Designing a nanobody against a bacterial carbonic anhydrase

The most distinctive residue at this site is a glycine in the middle of a helix, where the lack of a side chain leaves the backbone open to close approach. The target is carbonic anhydrase from Candidatus Ryanbacteria, and the binder is a nanobody (VHH). All structures and binding effects here are inferred by computation, not measured.

Target sequence: MNPDASLIKFNKAEFLSGKQIIALETAKDHYHADAAVVWCFDDRFSSALSVFLETKQIKRKDLVCIAGGLKTLASPDNENDRTFVLGQILASIALHHTPTVYLMVHSDCGKYGGLQTFGNDENAELRHYQLEAKRAVDFLTANLEASIKIEPVFVDFTGVWKI

Starting nanobody: QVQLQESGGGLVQAGGSLRLSCAASGSIAGAVSTDWDRQAPGKQRELVATILIKGWTTYADSVKGRFTISRDNAKNTVYLQMNSLKPEDTAVYYCNAYLVSPEQGFRDYWGQGTQVTVSS

The predicted pose of the binder on its target:
């Protein structure tokens, strides 16, 4: 054994055959989250997410990025999906002391069947999303501490809207 | 760290009632969810009823209106009241608690099950 035998380092380069693709330092510190964010994985709206977070001064978030955004909390395909997403939000609160939950739904969402399912009527789609946002907020209000702020948003091709 | 023990199963005639209990060895008041599942011989395990952290409940369509899940946090116990029982309700019933804590992260606890047999 070498003179430093009291410390045996794991050698990732040997273990992974020297395949570090990107070198990047990441801080190890745990954090307090400014919000938990339930967002749709539709990449047309990933820039909207970034702008939204900056505008709201959210520096640290716990992101739940899933097809349909808030749909899983409002009108899930099955109840286990709803419980899973609730569990993620509760974990964010318990682990990272999260004070606010943002919930997103967006124009032409494939999980809702796309705009054509609403007859290409943007007003019909938005009226449905208002009901869905209310359902998701009611569900979370019934299951989270009263101190947790819950804020739904609607995202279209021109920006982010209160709903 | 949390142990769950089901009780209250047994043999009952169709149309009868049973009340299952799931006693926890520690607090489950902060559980994300507590569930009752069932498994009949040769069938897949089926979610029957769920009670969430603040008391929100959901039920499988096959038991809606007949079964009621409830929780007594002071006793660390979750109940399943089963009314109007049918032979199709015959199964082993399991309770589950899903907890999140800073100390232990995500934890999923299961009981060992209790047999319910509904004769015609």
């Amino acid at each position: 054994m070498n003179p430093d035998a009291s410390l045996i380092k794991f050698n990732k380069a040997e273990f992974l055959s020297g395949k570090q693709i990107i070198a990047l330092e990441t801080a190890k510190d745990h954090y307090h989250a400014d919000a938990a964010v339930v967002w749709c994985f539709d990449d047309r709206f990933s820039s909207a997410l970034s702008v939204f977070l900056e505008t709201k001064q959210i520096k640290r978030k716990d992101l739940v990025c899933i097809a349909g955004g808030l749909k899983t909390l409002a009108s899930p395909d099955n109840e286990n999906d709803r419980t899973f997403v609730l569990g993620q939000i509760l974990a964010s609160i318990a682990l990272h002391h999260t004070p606010t939950v943002y919930l997103m739904v967006h124009s032409d969402c494939g999980k809702y069947g796309g705009l054509q399912t609403f007859g290409n009527d943007e007003n019909a789609e938005l009226r449905h999303y208002q009901l869905e946002a209310k359902r998701a907020v009611d569900f979370l209000t019934a299951n989270l501490e009263a101190s947790i702020k819950i804020e739904p948003v609607f995202v279209d091709f021109t920006g982010v809207w209160k709903i | 760290q949390v142990q769950l023990q089901e009780s209250g199963g047994g043999l009952v005639q169709a149309g009868g009632s049973l009340r299952l209990s799931c006693a926890a060895s520690g607090s489950i008041a902060g559980a994300v969810s507590t569930d009752w599942d069932r498994q009949a011989p040769g069938k897949q395990r089926e979610l029957v009823a769920t009670i969430l952290i603040k008391g929100w409940t959901t039920y499988a369509d096959s038991v809606k209106g007949r079964f009621t899940i409830s929780r007594d946090n002071a006793k660390n116990t979750v109940y399943l009241q089963m009314n109007s029982l049918k032979p199709e309700d015959t199964a082993v019933y399991y309770c589950n608690a899903y907890l999140v804590s800073p100390e232990q992260g995500f934890r999923d606890y299961w009981g060992q099950g209790t047999q319910v047999t509904v004769s015609s």

Numbering runs sequentially along each chain, without an antibody scheme. In the starting model, the binder's CDR1 places V32 against that glycine, target G87, and nearby L90. CDR3 follows the same helix, with V100 and F106 on target A91 and P102 on target L95. CDR2 reaches target E79 and L90, along with a second stretch comprising F139, A142, N143 and E145.

All edits are to the binder. Each candidate is made from and compared with the reference, meaning the best design so far.

1. V100P+F106G comes out far behind the starting design in the prediction. Both CDR3 residues originally rest on target A91, and the edited binder cannot be placed reliably. Proline restricts the backbone while glycine loosens it and removes a ring, so altered loop shape and lost packing are both plausible causes.

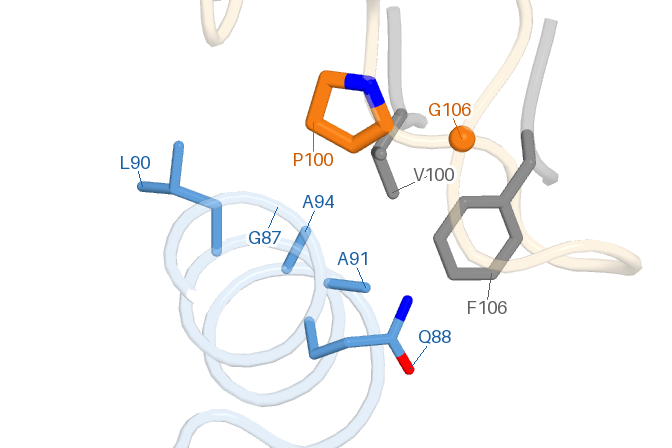
V100P+F106G near target G87, L90, A91 and A94, with old side chains in gray, new ones in orange and target residues in blue. Only one of the repeated predictions is pictured each time, with dashes for its possible hydrogen bonds; a bond that most other predictions lack is treated as absent in the text.

2. K54Y+S101Y scores below the reference. In CDR2, K54 lies against target A142 and N143 and forms a salt bridge with E145, while S101 in CDR3 only grazes target L95. Tyrosine cannot supply lysine's positive charge, which may matter, but the model settles on no clear arrangement and either edit could be responsible.

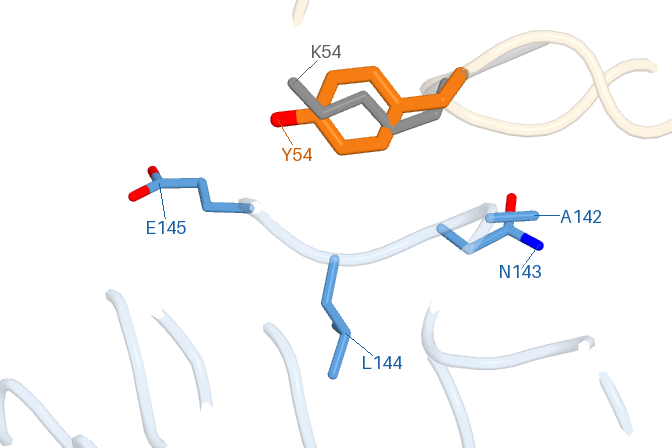
K54Y beside target A142, N143, L144 and E145.

3. With S33T+F106H, predicted binding is sharply reduced. S33 in CDR1 hardly reaches target T83, whereas F106 sits on target A91. The edits add a branching methyl at the first position and a smaller, more polar ring at the second. No dependable complex emerges to show which is less well tolerated.

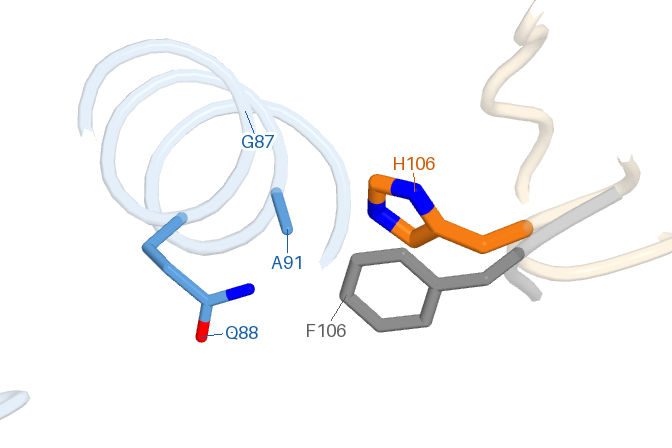
F106H, overlaid on the earlier design's pose, near target G87, Q88 and A91.

4. V32I+V100W comes out ahead in the prediction. I32 keeps valine's contacts with target G87 and L90 and adds L86, while W100 extends from target A91 to A94 and L95. Larger nonpolar side chains probably cover this hydrophobic helix face better, though the credit cannot be divided between them. Elsewhere, binder Y98 gains contact with target T83 and binder F106 with target G87, while binder I53 and K54 lose their packing against target N143 and A142, respectively. Both edits enter the reference.

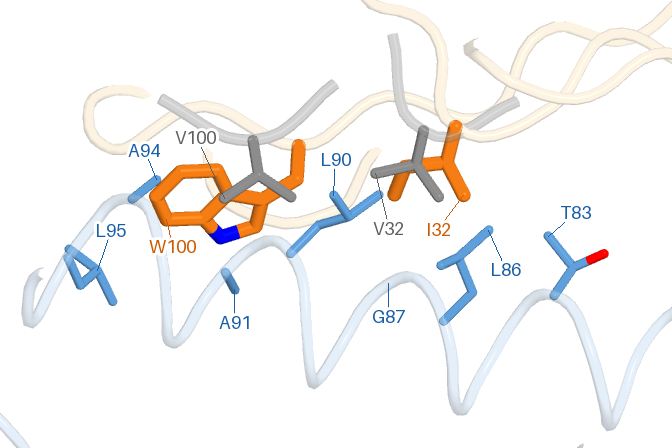
V32I+V100W along target L86, G87, L90, A91, A94 and L95.

5. The predicted effect of F106G alone is strongly negative. In the reference, the phenyl ring now lies over target G87 and Q88, and without it the binder has no well-defined placement. A flat ring can sit close to a helix at a glycine, so losing that fit is a reasonable explanation, perhaps compounded by a more flexible CDR3.

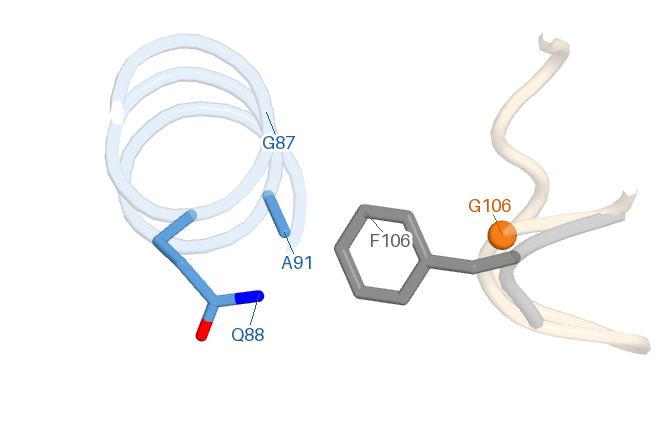
F106G, superimposed on the earlier design's pose, with target G87, Q88 and A91.

6. Y98S+F106P scores far below the reference. CDR3 gives up the aromatic ring that meets target T83 as well as the one over target G87 and Q88. Neither serine nor proline offers comparable surface, and proline may also bend the loop, although the resulting model is too uncertain to confirm this.

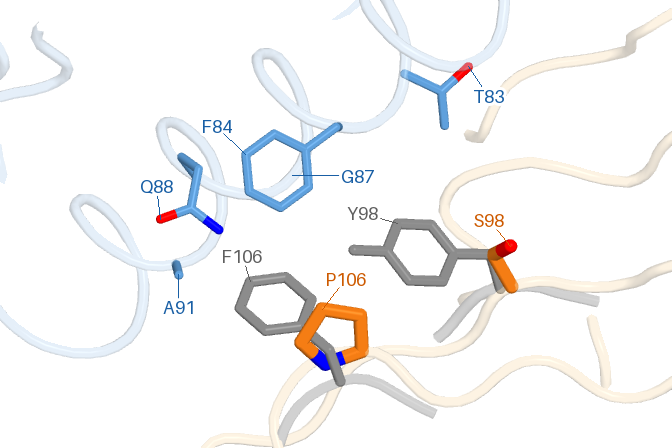
Y98S+F106P near target T83, F84, G87 and Q88.

7. I32F+K54R falls far behind in the prediction. Beforehand, I32 fits against target L86, G87 and L90, and K54 against target N143; afterwards, no convincing binding mode appears. Both edits preserve chemical class, which suggests a problem of shape. Phenylalanine may crowd the helix, or arginine's broad tip may fit poorly beside the target's loop.

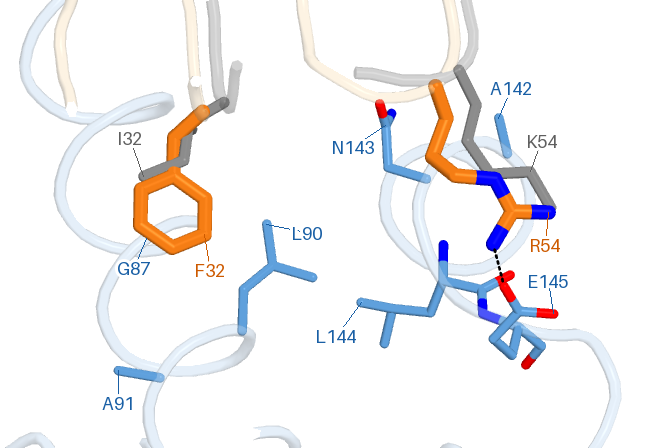
I32F+K54R with target G87, L90, N143 and E145.

8. K54I greatly reduces predicted binding. Lysine leans on target N143 in the reference, while the isoleucine variant finds no reliable position. This edit isolates position 54 and suggests that a short, branched hydrocarbon is a poor substitute for a flexible, positively charged chain near the acidic target E145.

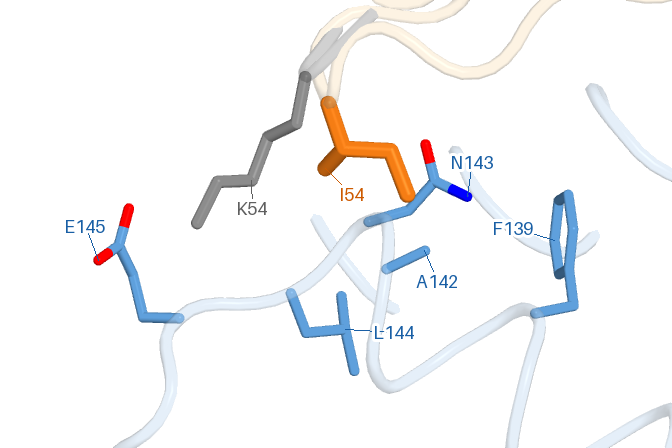
K54I, laid over the earlier design's pose, near target A142, N143 and E145.

9. F106S has a negative predicted effect. The ring's contacts with target G87 and Q88 disappear, and serine makes no lasting contact of its own. Binder P102 picks up target L95 as binder Y98 leaves target T83, suggesting that CDR3 shifts. The contacts do not explain why serine costs less than glycine does here.

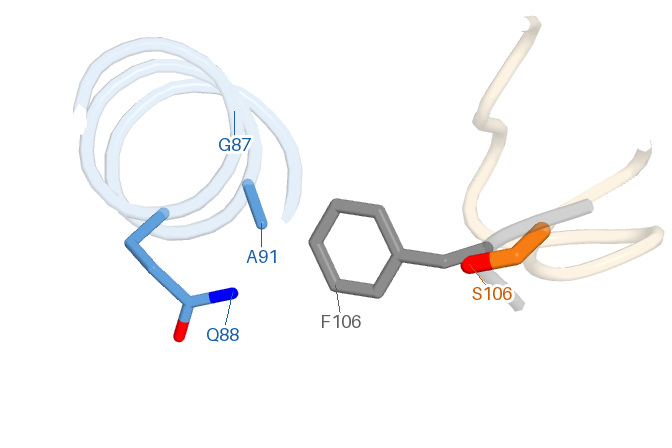
F106S opposite target G87, Q88 and A91.

10. F106H, this time on its own, scores far below the reference. Phenylalanine's packing over target G87 and Q88 gives way to an unresolved interface. Aromaticity alone seems insufficient, perhaps because histidine is smaller and its ring nitrogens are costly to bury without hydrogen-bond partners.

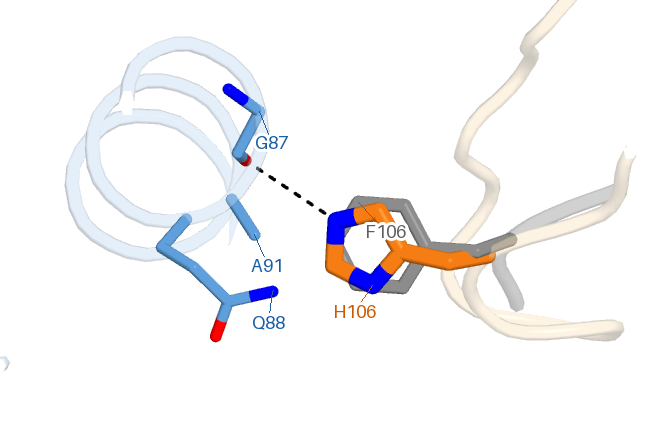
F106H next to target G87, Q88 and A91.

11. For F106L, predicted binding is greatly reduced. Leucine is nonpolar like the ring it replaces over target G87 and Q88, yet the model yields no trustworthy complex. Taken with histidine, this suggests that the position needs phenylalanine's combination of size, flatness and hydrophobicity.

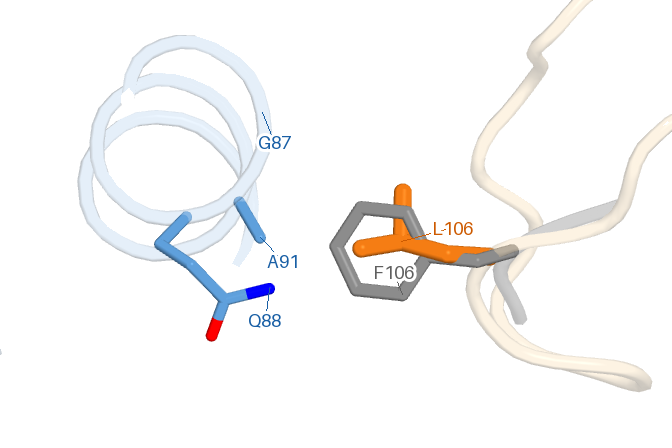
F106L facing target G87, Q88 and A91.

12. W56L comes out far behind in the prediction. This CDR2 tryptophan covers target F139 and A142, and with leucine the binder's placement becomes uncertain. The broad indole probably spans the aromatic ring and neighbouring methyl group in a way that a smaller aliphatic side chain cannot.

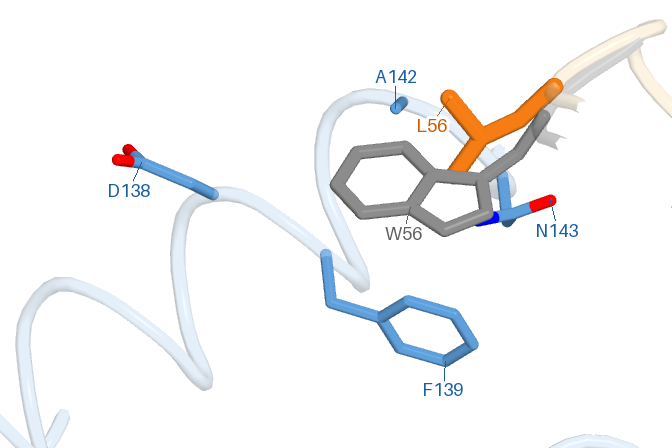
W56L near target D138, F139, A142 and N143.

13. L52Y improves predicted binding by a large margin. Leucine at this CDR2 position touches target F139 and N143. Tyrosine lies against target E79, T83, L86 and F139, and it hydrogen-bonds to E79 and T83, including the backbone of E79. The likely advantage is a ring that bridges both target stretches while its hydroxyl finds polar partners. Around it, binder T58 gains a hydrogen bond to target E79, framework L47 meets that same glutamate, and binder I53 regains target N143. The edit is carried forward.

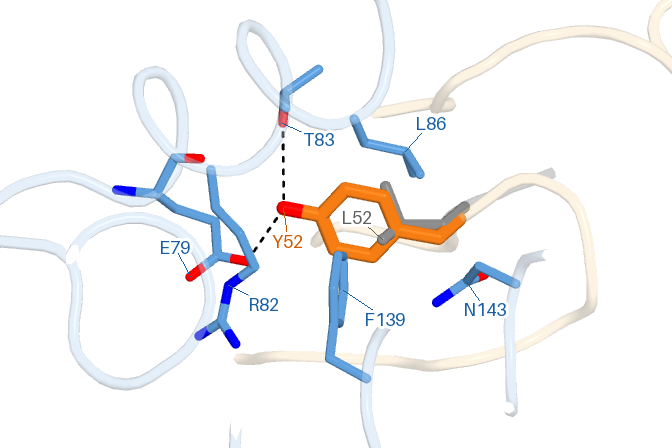
L52Y among target E79, T83, L86, F139 and N143.

14. S33A+Y98H scores above the reference. Where serine only brushes target T83, alanine settles against it. H98 preserves tyrosine's contact with that threonine, and binder I32 now reaches it too. Smaller side chains may let CDR1 and CDR3 close more snugly around it, but neither edit is tested alone. Both join the reference.

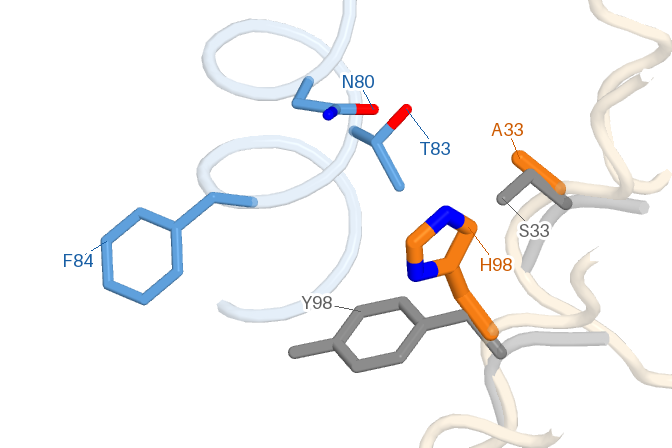
S33A+Y98H around target N80, T83 and F84.

15. The predicted effect of I53Y+K54S is strongly negative. I53 in CDR2 sits against target L90 and N143, whereas tyrosine merely skims N143. K54 in this reference has a backbone hydrogen bond to target N143 and a salt bridge with target E145; serine still touches and hydrogen-bonds to N143 but loses the charge pair. Binder I32 also leaves target G87, binder A33 leaves target T83, and binder Y52 loses its bond to the backbone of target E79. Together the edits appear to disturb the fit well beyond their own positions.

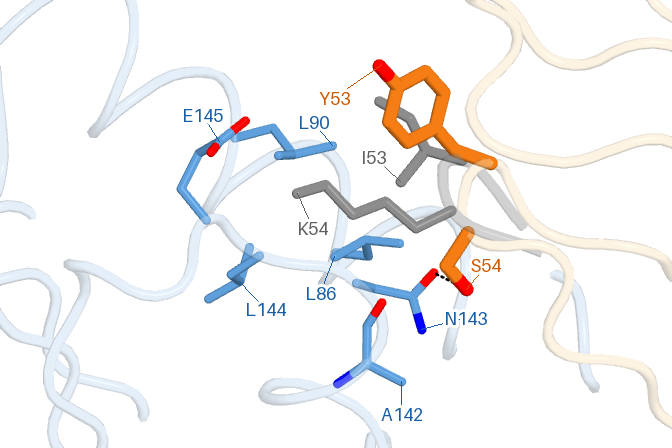
I53Y+K54S near target L90, N143 and E145.

16. I32E+F106L ends up far behind in the prediction. I32 normally nestles among target T83, L86, G87 and L90, with F106 also on target G87, but this candidate has no clear bound arrangement. Burying glutamate on that largely nonpolar patch should be costly. However, F106L is already very damaging alone in an earlier reference, so glutamate's share is unknown.

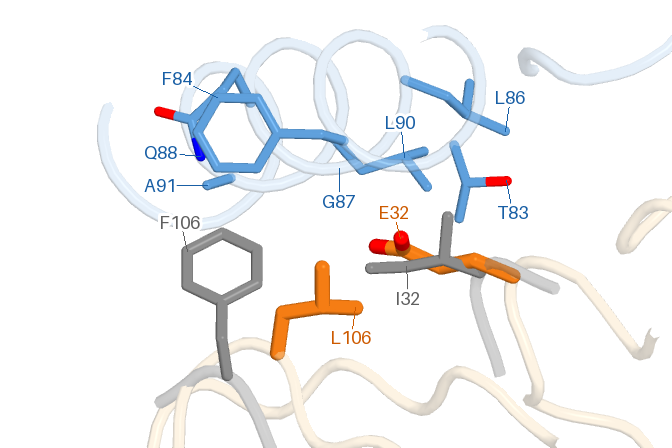
I32E+F106L along target T83, L86, G87, Q88 and L90.

17. With Y52N+I53V, predicted binding is much reduced. Asparagine can form hydrogen bonds, but probably lacks the reach and surface that tyrosine uses to join target E79, T83, L86 and F139. Valine also trims the side chain that meets target L90 and N143. The new interface is too poorly defined to separate these effects.

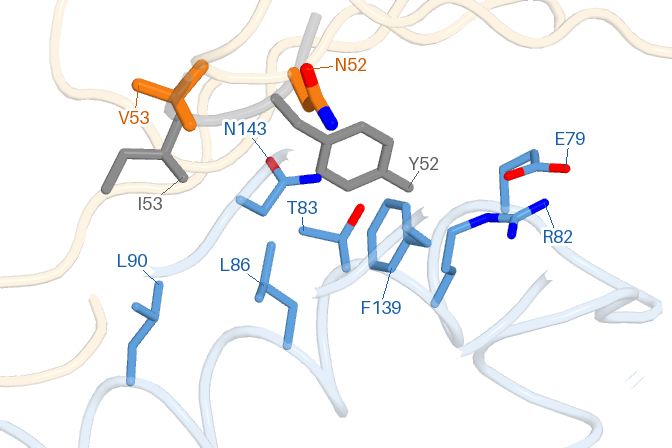
Y52N+I53V with target E79, T83, L90, F139 and N143.

18. Y52L+H98L scores far below the reference. L52 returns to target F139 and N143 without tyrosine's hydrogen bonds, and L98 scarcely reaches target T83, which histidine rests against. Binder I32 also loses target T83, binder W56 loses target D138, and binder K54 loses its backbone hydrogen bond to target N143. Undoing L52Y probably explains much of the drop, though H98L may contribute.

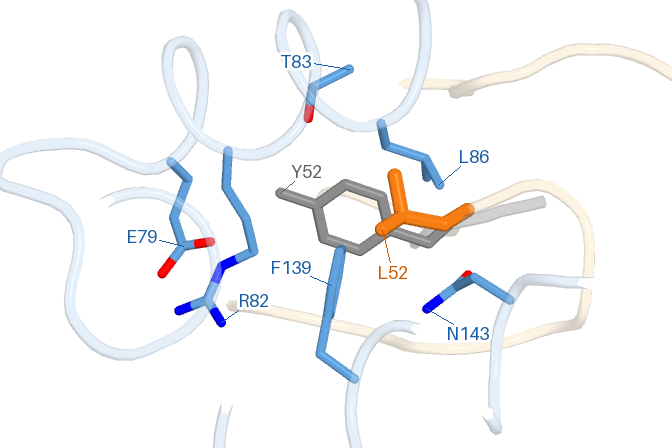
Y52L amid target E79, T83, L86, F139 and N143.

The best design overall is candidate 14, which carries V32I+S33A+L52Y+Y98H+V100W. It comes out far ahead of the starting nanobody in the prediction, and its interface is modelled with confidence.

Final sequence: QVQLQESGGGLVQAGGSLRLSCAASGSIAGAIATDWDRQAPGKQRELVATIYIKGWTTYADSVKGRFTISRDNAKNTVYLQMNSLKPEDTAVYYCNAHLWSPEQGFRDYWGQGTQVTVSS

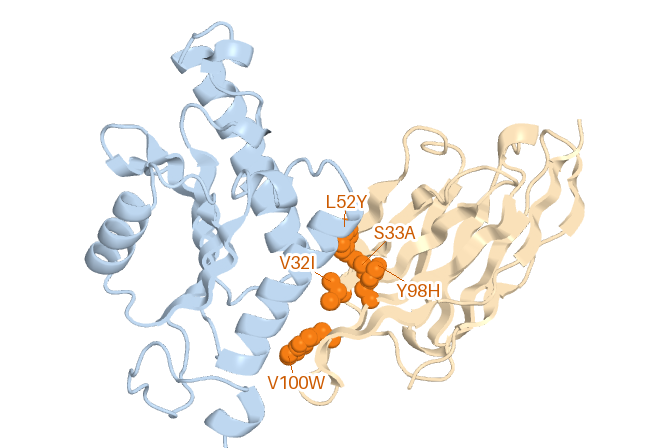
The whole final complex, with the target in pale blue, the binder in pale orange and side chains that differ from the start as orange spheres.

For this target, the predictions favor close nonpolar coverage of the helix face from T83 to L95. The binder supplies it with an aliphatic I32 against target L86, G87 and L90, a flat F106 over target G87, and a broad W100 across target A91, A94 and L95. A small A33 and a compact H98 ring meet target T83. The evidence for I32 with W100, and for A33 with H98, applies to each pair together.

In CDR2, the clearest predicted gain comes from Y52, whose ring packs between the target stretches while it hydrogen-bonds to target E79 and T83. Binder L47 and T58 add contacts at that glutamate. The models also favor keeping a branched I53 against target L90 and N143, a large aromatic W56 on target F139 and A142, and a flexible, positive K54 near target E145.

The clearest things to avoid are replacing F106 with a small, polar or aliphatic residue, shrinking W56 to leucine, and exchanging K54 for isoleucine, since each lowers predicted binding on its own. Giving up Y52 also looks costly. A charge or an aromatic ring at binder position 32 and extra bulk at 53 deserve caution too, although that evidence comes only from combined edits.